The target is a DUF4097 domain-containing protein from Formimonas warabiya.

Target sequence: MIVFLMDKRSGGEVIPEETVSGSIVTEPFSAIEMQNDVADINILYGNEYSVGYTTYEHPICTIKEGKLVIANTVEGGFVADVGKILSDIHITITVPQDVILDSIVIDSKIGKIKVDSMNAQQITVNGEMGLIHMPNIICTGLNVENKAGDVVVSGVVDGNIDIWLQTGNISLNLPKSQEKYIATLGSGLGNVILNDKSVSVVKRQGDGPYQMIAQVNIGDVVIKMD

Starting nanobody, numbered sequentially along the chain: QVQLQESGGGLVQPGGSLRLSCAASGDISNIRSLGWYRQSPGKQRELVATIFSDGTAQHVYSVKGRFTISRENAKNAWYLQMNSLKPEDTGVYYCHANSRFEPSSWGQGTQVTVSS

Predicted starting complex, target first:
Amino acid sequence: MIVFLMDKRSGGEVIPEETVSGSIVTEPFSAIEMQNDVADINILYGNEYSVGYTTYEHPICTIKEGKLVIANTVEGGFVADVGKILSDIHITITVPQDVILDSIVIDSKIGKIKVDSMNAQQITVNGEMGLIHMPNIICTGLNVENKAGDVVVSGVVDGNIDIWLQTGNISLNLPKSQEKYIATLGSGLGNVILNDKSVSVVKRQGDGPYQMIAQVNIGDVVIKMD
Amino acid sequence: QVQLQESGGGLVQPGGSLRLSCAASGDISNIRSLGWYRQSPGKQRELVATIFSDGTAQHVYSVKGRFTISRENAKNAWYLQMNSLKPEDTGVYYCHANSRFEPSSWGQGTQVTVSS
């Protein structure tokens, strides 16, 4: 049965990576909780609450007590030899422009994550492989862990920032935020650049009410907050 | 301050084994990762292996299957078991720790020489 195990979904010339697509207008939600094995993830404002996707299997999407819960798992659990499938595998979550989310929580193994111009109280992202990009966000707490891929954030954070990255670059562009933070910044192999100046490890520098922790083992930490 | 001290380096023949140890003193609470790096003659320091706070480990491809990083529970110590050593493994080995409030602490290094 070797041939059946290798090509159970297709018996012909079709690429064995079949996909499914869907688009769902949802009930309102104020929080997002997502587990993702493989897909690019986009969260943005639009006309309505919705979830759209092109994935290998239909994600399980539910709303429970105002929380959108998405599980995008791949049967077999893990796609070890693929890293990232390059053909347009994605999940898009849209909320109306006036919505301020209570939380965005993402656990992702493979894929780019974009949290685009969102206003949320707490944003927490735990990634393994892929770019994490948060342009023009507004939040009161930011927690990001990633193993491989850059972490790029711009906007306003009126609260604690805790970013850890094994390999890649951390870039924070938070204009006029210097007074908000006590900063702990470090790079194992690489540079720390604070307000366009190369520095060494920074430990608890500043007098602000919030912690800014940004650390990478291999790569650069670039912070602009003046 | 966190201070790290390596031990266990030395001279070994190709095919031999060594076990490196890293002992930490000071506050190493809230560990993000513990690791081993090396610097070969004429090269930049490079990653060898990392163990993360969740207990999973990563090894670079050139040492996978030959080296094993490990950590003893409830101790401020971690190890690198190096088997099937090759001349290209020669270098100074450094332990490294990253924790929430103590970014990027390094040991002084221990020499490993693989030569007949």

All structures and binding outcomes here are computed predictions, and none comes from an assay.

Q: What does the binder mutation Arg32Phe, in CDR1, do?

A: It is expected to reduce affinity greatly. Arg32 forms a salt bridge with the target's Asp162 and packs against its Trp164, whereas the Phe candidate has no reliable pose. An aromatic ring cannot pair with a carboxylate as arginine does, which may explain the loss. The starting sequence remains the working design.

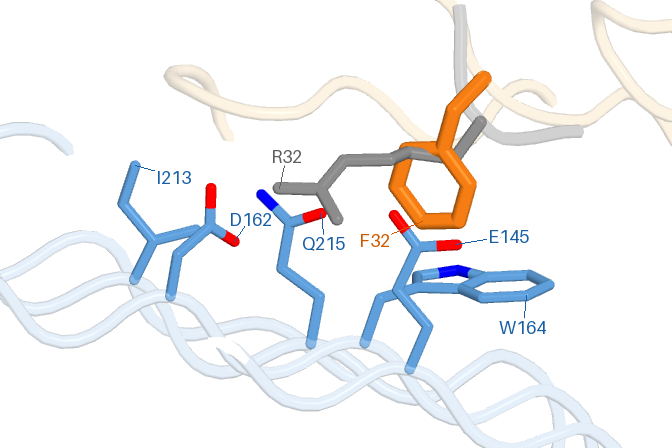
Arg32Phe laid onto the earlier pose, with the old side chain gray, the new one orange and target residues, including Asp162 and Trp164, blue. Here and below, any dashes link polar atoms that lie close in one sampled model; some don't hold up in repeat predictions, and the text doesn't count them.

Q: How does Phe101Leu, in CDR3, compare?

A: Predicted affinity is about the same. Leu packs against the target's Ile213 just as Phe does, suggesting that this contact needs no ring. Elsewhere, binder Thr56 gains a hydrogen bond to target Lys147. The mutation is not kept.

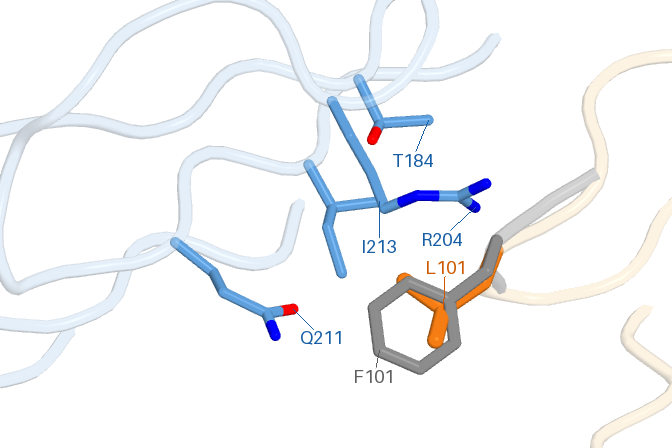
Phe101Leu beside target Thr184, Arg204, Gln211 and Ile213.

Q: What about Arg32Leu?

A: This candidate is predicted to bind far more weakly and is dropped. Arginine's contacts with target Asp162 and Trp164 again give way to an uncertain pose. Neither an aromatic nor an aliphatic replacement serves, so the positive charge and long reach probably matter.

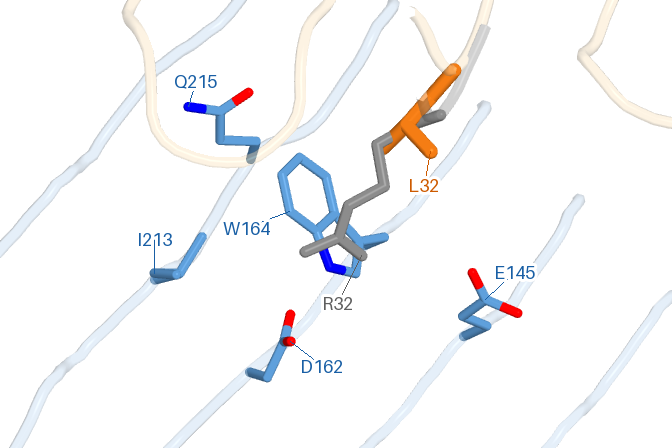
Arg32Leu with target Glu145, Asp162 and Trp164.

Q: What follows from His96Thr, at the base of CDR3?

A: Much worse binding is predicted, and His stays. It only grazes the target's Gly188 and Asn217, yet with Thr the binder cannot be placed with confidence. Such light contacts do not explain the result, though His may help shape the loop.

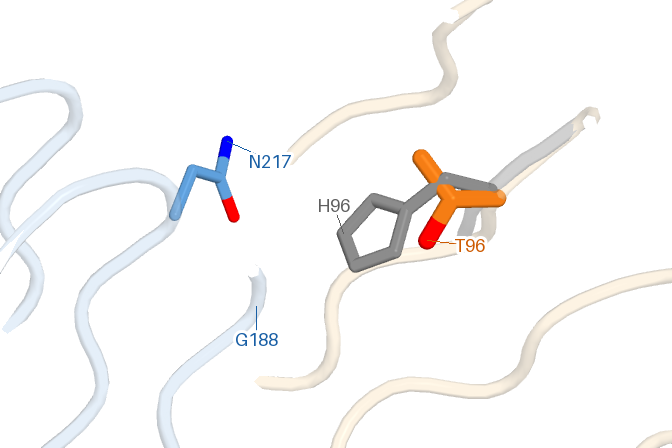
His96Thr laid onto the earlier pose, near target Gly188 and Asn217.

Q: How does Asn30Thr, in CDR1, fare?

A: It is expected to reduce affinity sharply and is set aside. Neither residue touches the target steadily, but packing is lost elsewhere: binder Tyr37, Arg45 and Pro103 lose contact with target Ile218, Leu189 and Lys203, respectively. The effect seems indirect, perhaps acting through the conformation of CDR1.

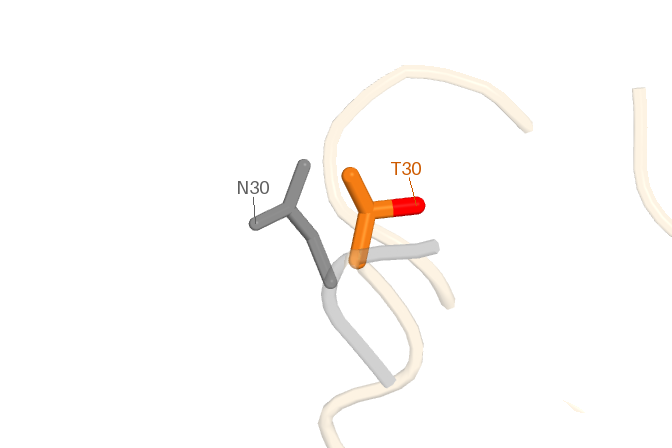
Asn30Thr, with no target residue close enough to be drawn.

Q: What happens with Glu102Val, in CDR3?

A: The candidate is predicted to bind far worse, so Glu is retained. Its salt bridge to the target's Lys203 disappears, and Val merely brushes target Gln215. The pose shifts, and binder Pro103 stops packing on Gln215. The charge pair likely helps hold this loop in place.

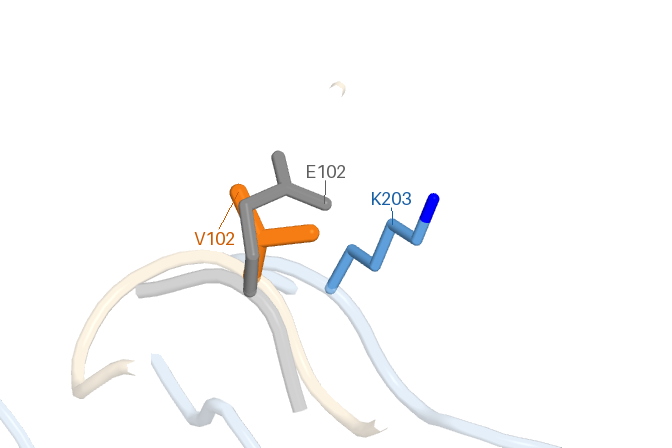
Glu102Val next to target Lys203.

Q: What is the effect of Thr56Lys, in CDR2?

A: Weaker binding is predicted, and the working design is unchanged. Thr makes only slight contact with the target's Lys147. The new Lys reaches target Glu128 for a salt bridge, but also brings its positive charge close to Lys147. That repulsion may outweigh the new pairing.

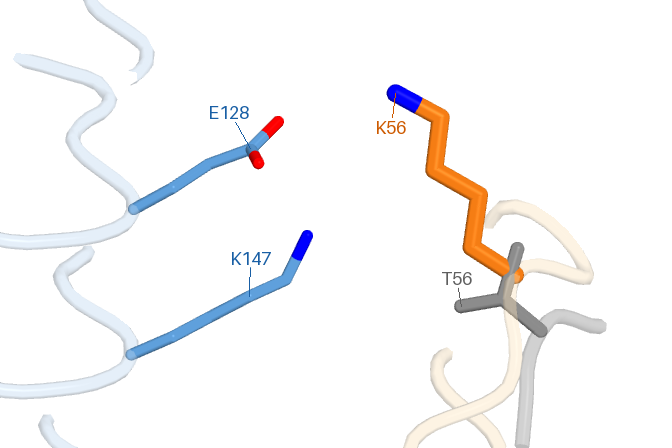
Thr56Lys with target Glu128 and Lys147.

Q: Where does Asn98Thr, in CDR3, lead?

A: It is expected to enhance affinity, and this candidate becomes the working design. Thr preserves Asn's hydrogen bond to target Asn217 and adds packing on target Gln215. Binder Asp54 gains a salt bridge and Thr56 a hydrogen bond, both with target Lys147. The binder's Glu102 backbone now bonds to Gln215, although Pro103 no longer packs there. The shorter side chain may let the loops settle more favorably.

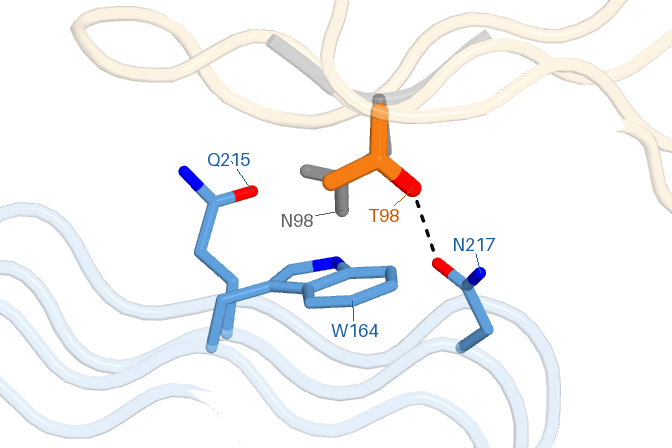
Asn98Thr among target Trp164, Gln215 and Asn217.

Q: And Pro103Ser, further along CDR3?

A: This candidate is predicted to bind more weakly than the Thr98 working design and is not adopted. Pro packs on the target's Val201 and Lys203, which Ser hardly reaches. Binder Arg32 gains a hydrogen bond to target Gln215, while the Arg100 backbone loses its own. Proline's nonpolar ring and rigidity probably both suit this spot.

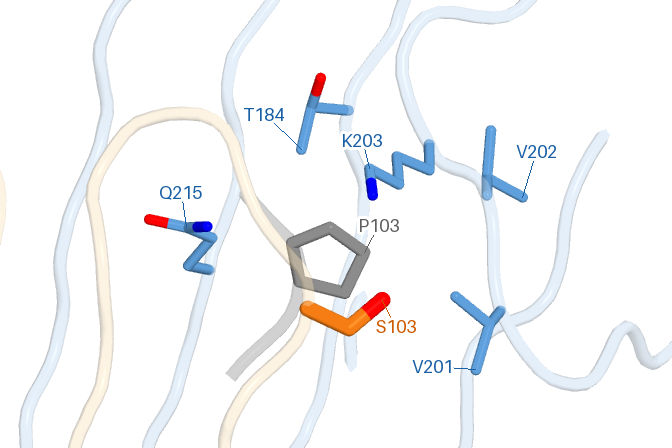
Pro103Ser near target Thr184, Val201 and Lys203.

Q: What does Ser104Arg, also in CDR3, change?

A: A large drop in affinity is expected, so Ser stays. It lightly touches target Gly188 and Gln215, while Arg only skims target Ser187 and Ser200. Binder Ser33 loses its hydrogen bond to target Asn217, Asp54 its salt bridge to Lys147, and Arg100 its backbone bond to Gln215. The bulky, charged residue appears to unsettle the interface without finding a partner.

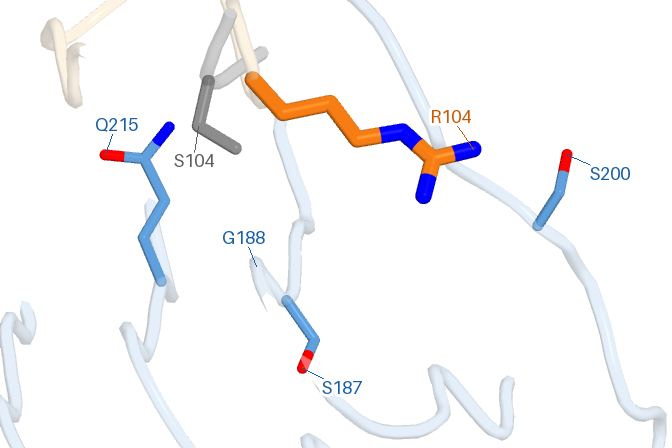
Ser104Arg with target Ser187, Gly188, Ser200 and Gln215.

Q: How does Thr98Ser turn out?

A: It is predicted to bind more tightly, and it takes over as the working design. Thr's packing on target Gln215 and hydrogen bond to Asn217 are exchanged for a hydrogen bond from Ser to target Trp164. Binder Arg32 also gains a salt bridge with target Glu145. The progression from Asn to Thr to Ser suggests that a small polar residue fits best, and that its bond to Asn217 is dispensable.

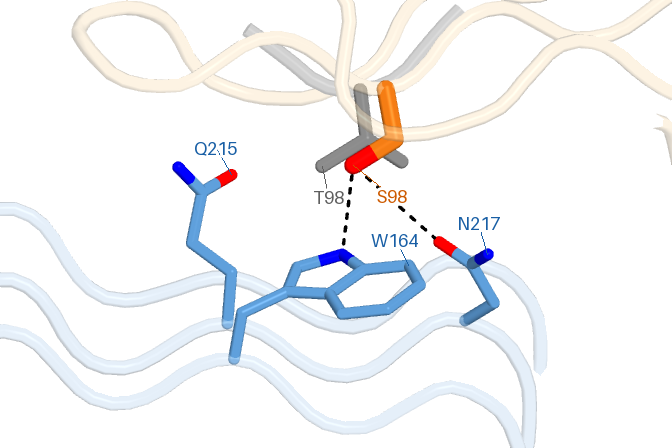
Thr98Ser among target Trp164, Gln215 and Asn217.

Q: What comes of Arg100His, in CDR3?

A: Binding is predicted to be far worse than for the Ser98 working design, which stands. Arg makes a salt bridge with target Asp162 and a backbone hydrogen bond to Gln215. His instead hydrogen bonds to Asp162 and packs on target Ile213. Being shorter and mostly neutral, it is probably a poor substitute beside this acid.

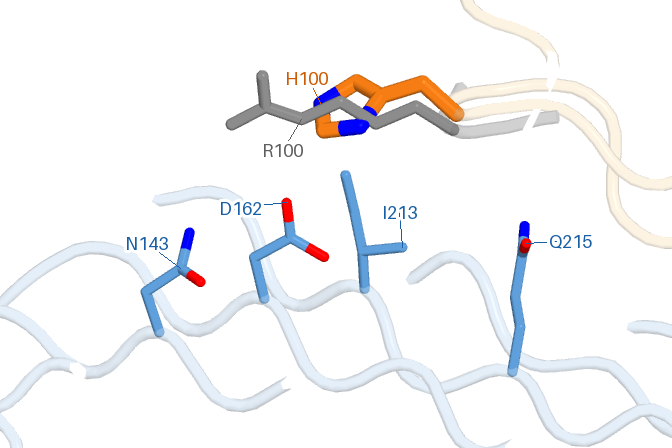
Arg100His with target Asp162, Ile213 and Gln215.

Q: What about its neighbor, with Ser99Ala?

A: The mutation is expected to reduce affinity greatly and is left out. The backbone hydrogen bond to target Gln215 survives, and binder Arg100 and Pro103 even gain packing. However, binder Arg32 loses its salt bridge to target Glu145, and Glu102 loses both a salt bridge to target Arg204 and its backbone bond to Gln215. The serine hydroxyl may support the loop's shape from within.

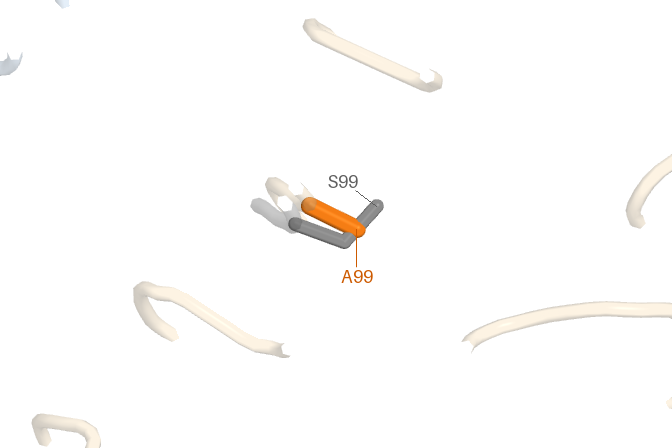
Ser99Ala, with no target residue near enough to be shown.

Q: Back in CDR2, what does Thr56Leu do?

A: The candidate is predicted to bind worse and is passed over. Thr now hydrogen bonds to target Lys147, whereas Leu can only pack against it. Binder Pro103 trades packing on target Lys203 for Gly186 and Gln215, and Glu102 loses its bonds to Arg204 and Gln215. A polar partner seems to suit Lys147 better.

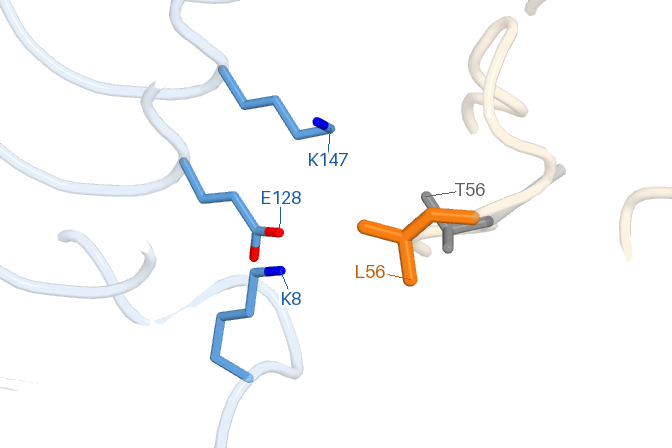
Thr56Leu near target Lys8, Glu128 and Lys147.

Q: How does Thr56Trp compare?

A: Lower affinity is expected, and Thr remains. The hydrogen bond to target Lys147 is lost, and the large ring finds no stable contact. Lys, Leu and Trp are all bigger than Thr and lack its hydroxyl, so either feature could account for the preference.

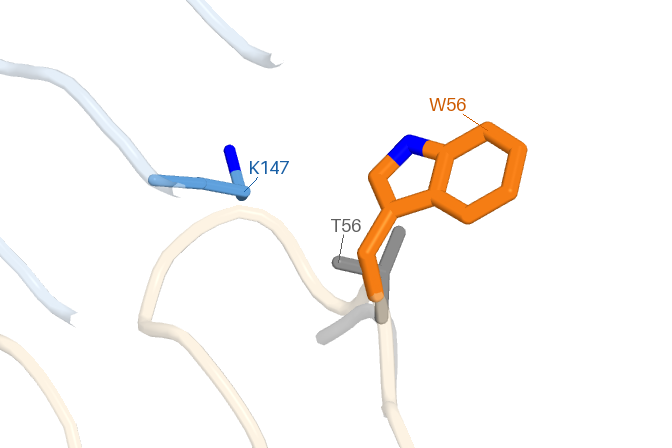
Thr56Trp beside target Lys147.

Q: Which design is best overall?

A: It is the Ser98 working design, which differs from the start only by Asn98Ser. It is predicted to bind far more tightly than the starting nanobody, and its interface is modelled with confidence.

Final sequence: QVQLQESGGGLVQPGGSLRLSCAASGDISNIRSLGWYRQSPGKQRELVATIFSDGTAQHVYSVKGRFTISRENAKNAWYLQMNSLKPEDTGVYYCHASSRFEPSSWGQGTQVTVSS

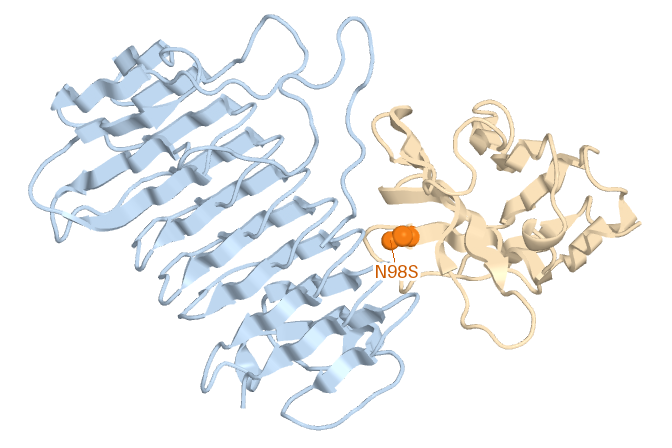
The final complex, with the target pale blue, the binder pale orange and the changed side chain, Ser98, as orange spheres.

Q: What does this target want from a binder?

A: The predictions favor complementary charges: binder Arg32 facing target Glu145 and Asp162, Arg100 facing Asp162, and Glu102 facing Lys203 and Arg204. They favor small polar residues too, with Ser98 bonding to target Trp164 and Thr56 to Lys147, while the CDR3 backbone bonds to Gln215. Binder Pro103 suits the patch around target Val201, and either Phe or Leu at 101 can cover Ile213.

Other modelled contacts are untested by mutation. Binder Tyr37, Arg45, Leu47 and Trp106 cover the target's Leu189 and Ile218 patch, Phe52 rests on Trp164, and Asp54 pairs with Lys147.

The predictions argue against removing the charges at binder positions 32, 100 and 102, adding bulk at 56 or 104, or placing a positive charge beside target Lys147. They also favor keeping binder Asn30, His96 and Ser99, whose side chains seem to matter despite modest or no contact with the target.